Mutating a minibinder against the ribonucleoside hydrolase RihC

The target was the ribonucleoside hydrolase RihC from Bacillota.

Target sequence: MLFKMYPEVKENIAEIILMGGSLARGNTTTAAEFNIFTDPEAADIVFKAGIPLRMIGLDVTSTAVLMKEQIDQIKTLNRAGEMFGKLFSHYRGGSMKTGLKMHDVCAFAALVEPEIFTFQKTHVAIETGDGPANGMTVADLKMKYHQNTNASVALTVDVTRFREWFLETLARVK

Starting minibinder: SEKLEKKSVKLTIFTGNAVIPPDVKNKEELEEALIEIALEIYYKKDLKERFQDPNIIIIRYATSNSS

Structure prediction before any mutation:
């Protein structure tokens, strides 16, 4: 329903950034699953729309963590830092050993600081056929099966630069 | 992406709800607005929703360059 875009809306879009799912690990191909798209045919339309597309999987965003050292600095910066510090105290999915995963902030970093990521242009296809792979994304990272690209896939993030960017930006917030 | 510094930026951010940041004039204002939005997202949602692998869609719209 809502994935069916009007042509005039599509023409007003400069880029789309997708964060979520995971990339399957492999030497020749990588598959990613986007649970955001409950309709594989609608997702296929988005990937074929000709809009610049960046994909950032949770394999990459899971490495963008804040450890106790960063959290201690953040808590003393300002009001926003205190609020993030309180959030970490209540976060049950992480620990001081594994750090606080900043998935949403990492997605925002990809928008404004793409330099801290490495991207590879590739062709991403949506499996729409019947079968166990229905709804999966398939990234042809080595371009073995496709001659053109429709998306840029994030491969790495510089966690040190992510942490520096976050602290510097947070310090500017009231 | 490299053009953010000198143009108005209009976005829609989907994390379960659509979030539309205010118009910003430069990269630094955008960064500050995004951090404030992240705080709102984390505090408005139940923490258990943050424990699942989140899915975010950011749509950046084309802007008219009036400068």
């Amino acid at each position: 329903m809502l994935f069916k875009m009007y042509p005039e809306v599509k023409e007003n879009i400069a880029e789309i950034i997708l964060m979520g799912g995971s990339l399957a690990r492999g030497n020749t191909t990588t598959a990613a699953e986007f649970n955001i798209f409950t309709d594989p045919e609608a997702a296929d339309i988005v990937f074929k729309a000709g809009i610049p597309l960046r994909m950032i999987g949770l394999d990459v965003t899971s490495t963008a963590v804040l450890m106790k050292e960063q959290i201690d600095q953040i808590k003393t910066l300002n009001r926003a830092g205190e609020m993030f510090g309180k959030l970490f105290s209540h976060y049950r999915g992480g620990s001081m050993k594994t750090g606080l995963k900043m998935h949403d902030v990492c997605a925002f970093a990809a928008l404004v600081e793409p330099e801290i990521f490495t991207f590879q242009k590739t062709h991403v296809a949506i499996e729409t056929g019947d079968g166990p792979a229905n709804g999966m994304t398939v990234a042809d990272l080595k371009m073995k099966y496709h001659q053109n690209t429709n998306a840029s896939v994030a491969l790495t993030v510089d966690v040190t630069r992510f942490r520096e960017w976050f602290l510097e930006t947070l310090a500017r917030v009231k | 992406s490299e053009k953010l510094e000198k143009k108005s930026v209009k976005l829609t951010i989907f994390t379960g709800n659509a979030v539309i940041p205010p118009d910003v004039k430069n990269k630094e204002e955008l960064e500050e607005a995004l951090i404030e939005i992240a705080l709102e997202i984390y505090y408005k949602k139940d923490l258990k929703e943050r424990f699942q692998d989140p899915n975010i869609i950011i749509i950046r719209y084309a802007t008219s360059n009036s400068s």

All structures and effects on binding described here were computed, and none has been checked by experiment.

The first mutant was Ile56Leu. The binder's Ile56 sat in a strand, pairing its backbone with the target's Met19 and resting against Met19 and Asp104. The mutant ranked lower than the starting design. It could not be placed reliably on the target, leaving it unclear why so small a change of shape mattered.

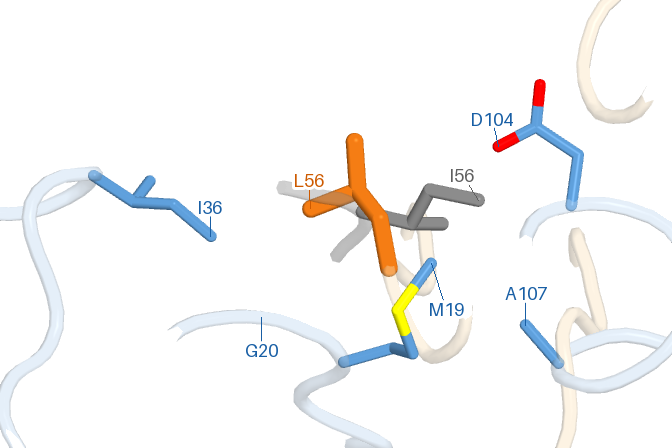
Ile56Leu overlaid on the earlier pose near target Met19 and Asp104, with the old side chain gray, the new one orange and target residues blue. Dashes in these pictures mark polar contacts in a single prediction; only those that persist from model to model count as bonds in the text.

Next came Glu32Leu/Ile57Met. Glu32, in the binder's first helix, formed a salt bridge with target Arg172 and touched Val173, while Ile57 lay against target Leu18 and Ile36. The pair was predicted to be damaging, and its binding mode was uncertain. Losing the charge pair or a rigid, branched strand residue could have been responsible.

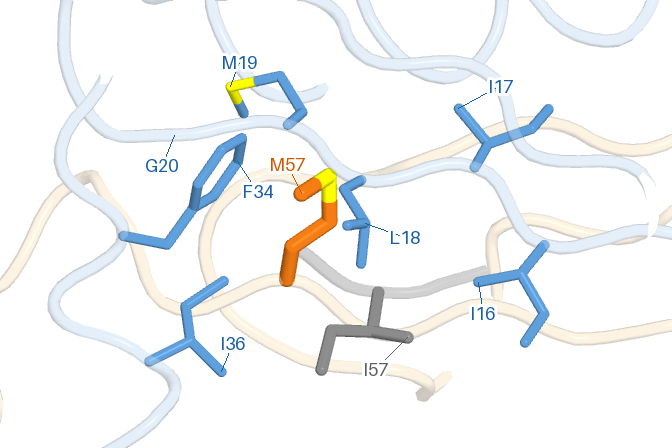
Ile57Met overlaid on the earlier pose near target Leu18 and Ile36.

Leu34Phe enlarged a first-helix residue that leaned on the target's Phe108. It ranked lower, with no dependable model of the complex. An aromatic ring may have been too bulky for the space the leucine filled.

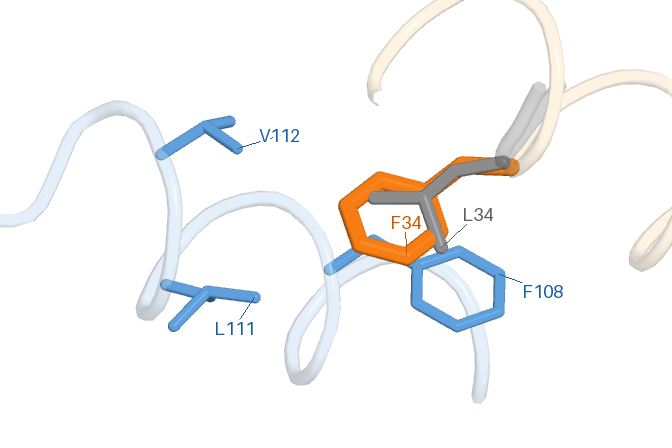
Leu34Phe beside target Phe108, Leu111 and Val112.

Ile56Leu/Thr63Pro combined the strand mutation beside target Met19 and Asp104 with a change at Thr63, a loop residue without lasting target contacts. This mutant ranked far higher and became the best design so far. Leu56 kept the backbone pairing and lay against Met19 and Phe108, while the binder's Leu47, Phe51 and Pro54 gained contacts with target Leu87, Leu100 and Leu58, respectively. Since Ile56Leu alone had ranked lower, the proline evidently mattered, although it was never tried by itself. It made no steady contact, but may have helped by stiffening the chain just past the strand.

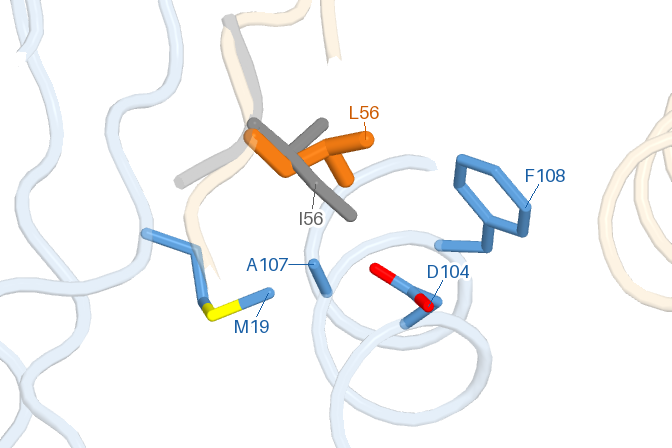
Ile56Leu with target Met19, Asp104, Ala107 and Phe108.

On that new background, Phe51Leu removed a ring in the binder's second helix that touched target Tyr91 and Leu100. It was predicted to be severely damaging, and no clear docking emerged. Leucine is also hydrophobic, but probably could not reproduce the fit of the flat phenyl ring.

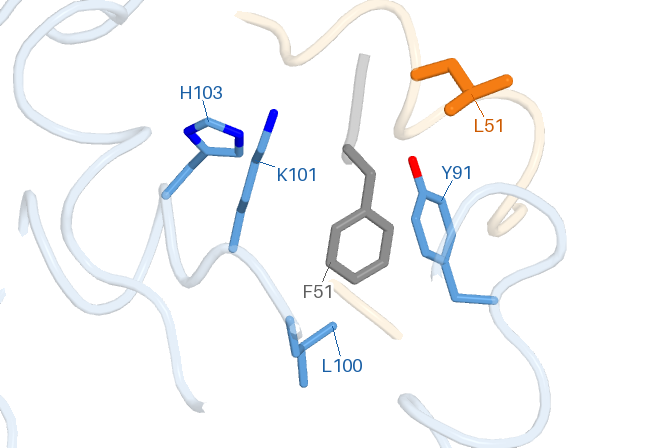
Phe51Leu overlaid on the earlier pose near target Tyr91 and Leu100.

Ile37Val/Tyr61Lys altered a helix residue touching the target's Phe108 and a strand residue lying against its Asn12 and Ile13. The mutant ranked far lower and lacked a trustworthy pose. Either trimming the isoleucine or trading a ring for a charged chain could have loosened the packing.

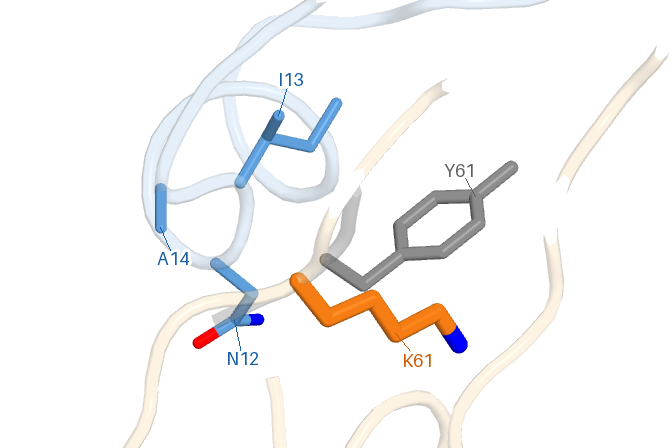
Tyr61Lys beside target Asn12, Ile13 and Ala14.

Val9Gln put a polar side chain at a binder loop position that had no consistent contact with the target. It ranked much lower, and its placement became uncertain. The contacts offered no explanation.

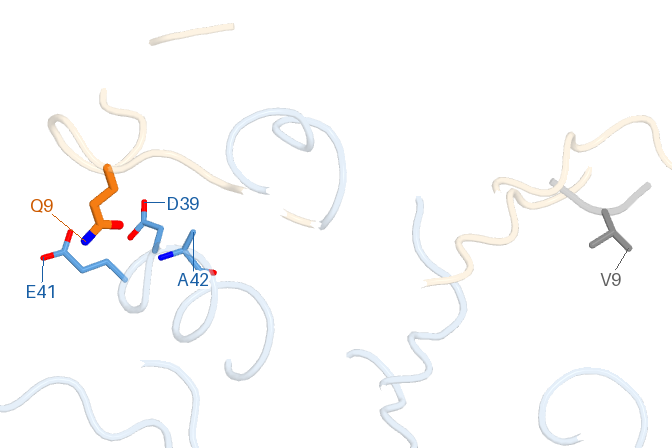
Val9Gln overlaid on the earlier pose near target Asp39, Glu41 and Ala42.

Leu39Val/Leu47Ile changed a leucine in each binder helix. Leu39 sat against target Ala80, Met83 and Phe84, and Leu47 against Leu87. The combination was predicted to be damaging. Val39 no longer reached Ala80, and Ile47 lost steady contact altogether. The binder's Lys45 replaced Arg50 as the salt-bridge partner of target Asp104, while its Ile35 and Phe51 lost touch with target Phe84 and Tyr91. Both new residues branch close to the backbone, which helices tend to disfavor, so either may have disturbed the fit.

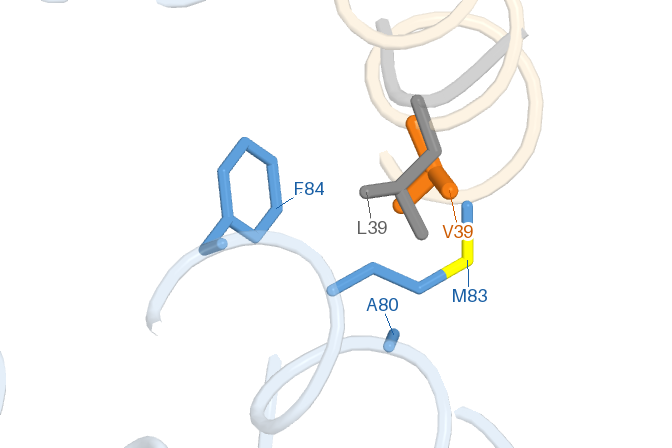
Leu39Val with target Ala80, Met83 and Phe84.

Asn17Thr/Phe51Trp changed a binder loop residue with no regular target partner and enlarged the ring beside target Tyr91 and Leu100. The mutant ranked far lower, without a convincing bound arrangement. Tryptophan may have been too large where leucine had been too small, though a contribution from Thr17 could not be excluded.

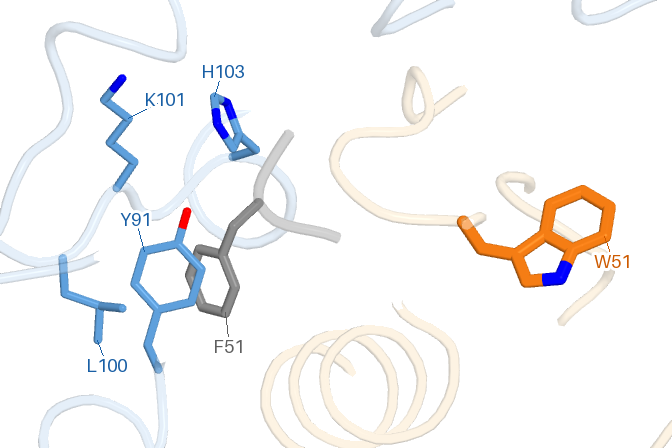
Phe51Trp overlaid on the earlier pose near target Tyr91 and Leu100.

In Leu39Ala/Phe51Met, the binder gave up most of the side chain facing target Ala80, Met83 and Phe84, along with the ring facing Tyr91 and Leu100. The predicted damage was large, and the complex was poorly defined. Both mutations plausibly removed useful hydrophobic surface, but their effects could not be separated.

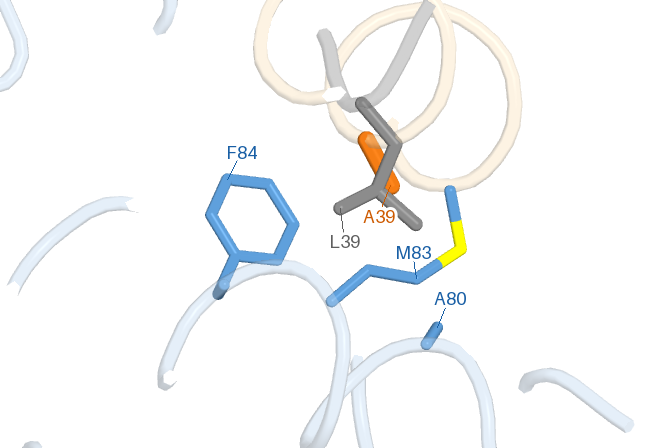
Leu39Ala beside target Ala80, Met83 and Phe84.

Leu39Ala/Pro54Glu paired the same truncation with a change to the binder's loop proline, which touched target Leu58 and His103. It ranked far lower, again with no reliable pose. Every mutant that shortened Leu39 had ranked lower, suggesting that its length mattered, but each carried a second mutation. Here glutamate also put a flexible, charged residue in place of a rigid one.

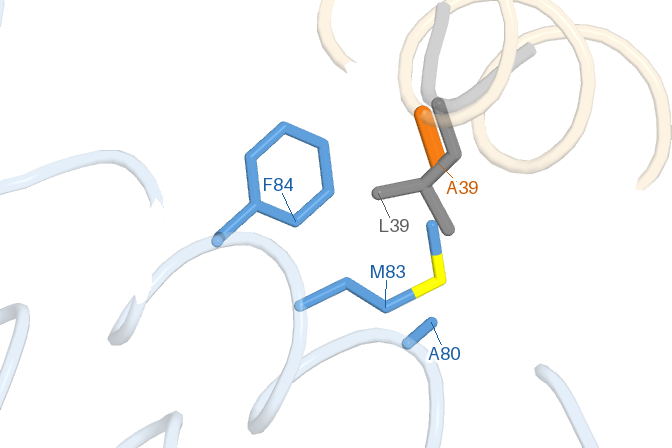
Leu39Ala, from the Leu39Ala/Pro54Glu mutant, near target Ala80, Met83 and Phe84.

Glu31Ala shortened a first-helix residue that formed a salt bridge with target Arg172, hydrogen-bonded to Trp165 and touched Val112, while sitting near the like-charged Glu113. The mutation was predicted to be highly damaging, and the binder's position could not be established. The polar interactions probably outweighed any repulsion from Glu113.

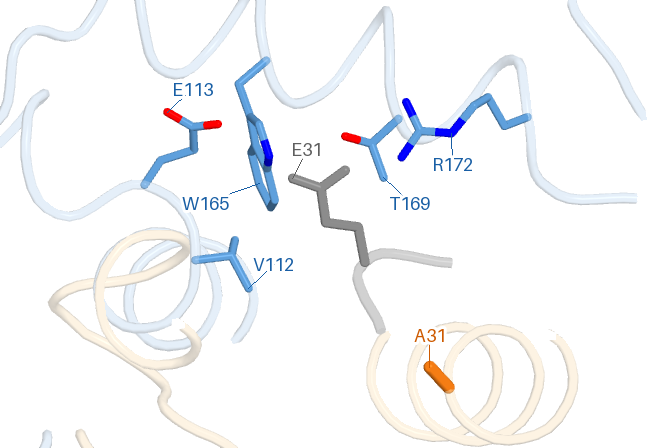
Glu31Ala overlaid on the earlier pose near target Glu113, Trp165 and Arg172.

Ala62Lys lengthened the binder residue just past the strand, whose only contact was a backbone hydrogen bond with target Asn12. It was predicted to be strongly advantageous and was carried forward in the best design so far. Lys62 kept that bond, added another to the backbone of target Glu11, and lay along Asn12, Ile13 and Ala14. The long side chain likely helped secure the end of the strand pairing, with its carbon stem supplying packing and its amino group able to donate hydrogen bonds.

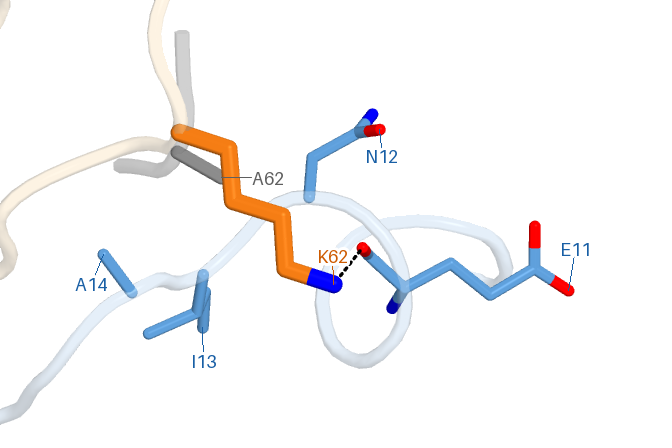
Ala62Lys with target Glu11, Asn12, Ile13 and Ala14.

Val9Gln was then tried with Lys62 present, the binder's valine still having no steady target partner. The mutant ranked lower. This time the complex could be modeled, and Gln9 made no lasting contact either. Two unfavorable results suggested a role for the valine within the binder's own fold, which the interface contacts could not confirm.

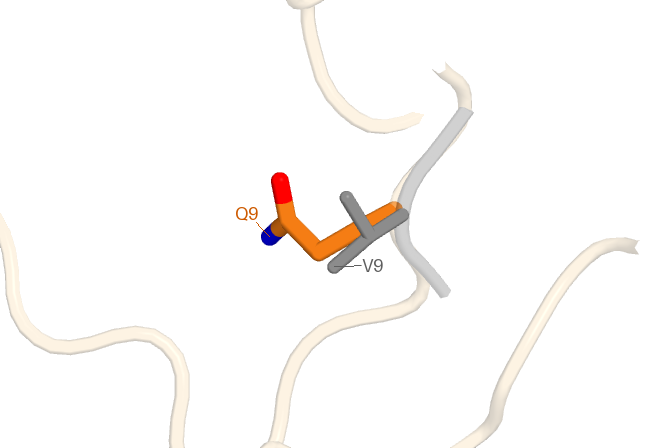
Val9Gln, with no target residue close enough to be drawn.

Glu31Ala was also repeated on this background, where the glutamate still engaged target Trp165 and Arg172. It ranked far lower. Ala31 touched Val112, Trp165 and Thr169, but the hydrogen bond and salt bridge were gone, and the binder's Glu28 lost its backbone hydrogen bond to Arg172. Packing alone apparently could not replace the carboxylate.

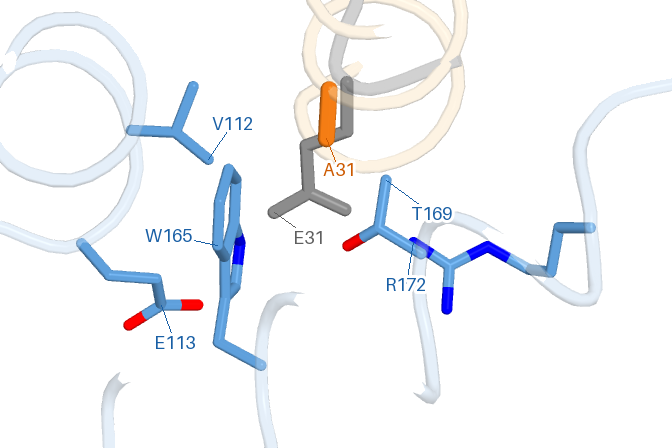
Glu31Ala with target Val112, Trp165, Thr169 and Arg172.

Tyr43Met replaced a first-helix tyrosine that touched target Met83 and Leu87 and hydrogen-bonded to the Met83 backbone. It was predicted to be tolerated, ranking about level, and was not adopted. Met43 kept the packing without the hydrogen bond, although the binder's Tyr42 lost contact with Leu87. Hydrophobic contact seemed to matter more here than the hydroxyl.

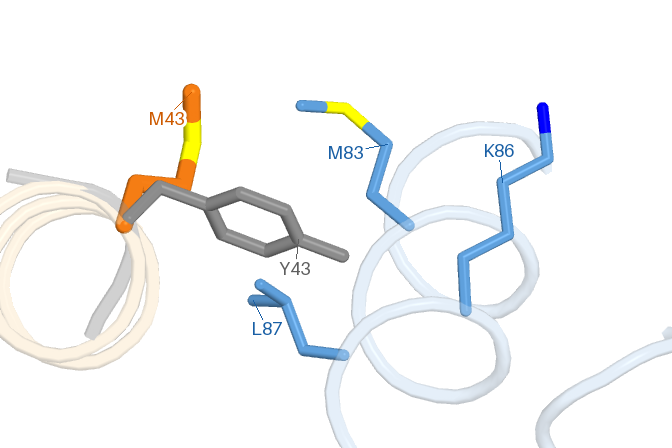
Tyr43Met beside target Met83, Lys86 and Leu87.

The best design overall carried Ile56Leu/Ala62Lys/Thr63Pro. It ranked far higher than the start, and its interface was predicted with confidence.

Final minibinder: SEKLEKKSVKLTIFTGNAVIPPDVKNKEELEEALIEIALEIYYKKDLKERFQDPNLIIIRYKPSNSS

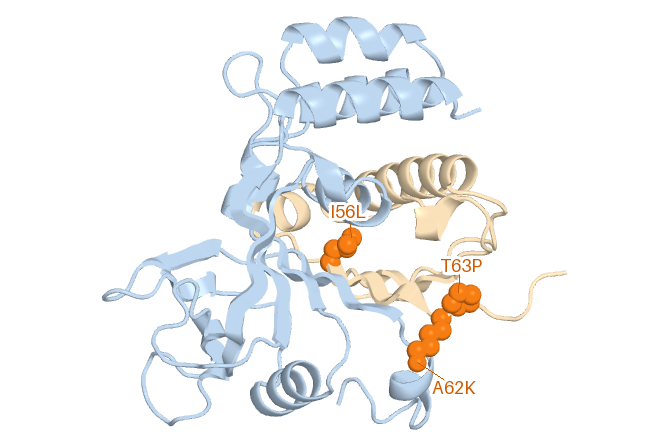
The final complex, with the target pale blue, the binder pale orange and the side chains that differ from the start as orange spheres.

Against RihC, the predictions favored a binder strand, residues 56 to 62, paired with the target's backbone from Met19 back to Asn12. They favored a long lysine at binder position 62, and leucine at 56 when accompanied by proline at 63. The binder's helices covered hydrophobic target surface, with Leu34 and Ile37 on Phe108, Leu39 on Met83 and Phe84, Leu47 on Leu87, and Phe51 on Tyr91. The clearest preferences there were leucine at 34 and phenylalanine at 51. Support for the other residues came only from double mutants, and position 43 accepted tyrosine or methionine. Among polar contacts, the models strongly favored glutamate at binder position 31, facing target Trp165 and Arg172.

The predictions argued against removing that carboxylate, enlarging Leu34, replacing Phe51 and, less certainly, shortening Leu39. They also disfavored glutamine in place of the binder's Val9, so even a position without steady target contacts was not necessarily free to change.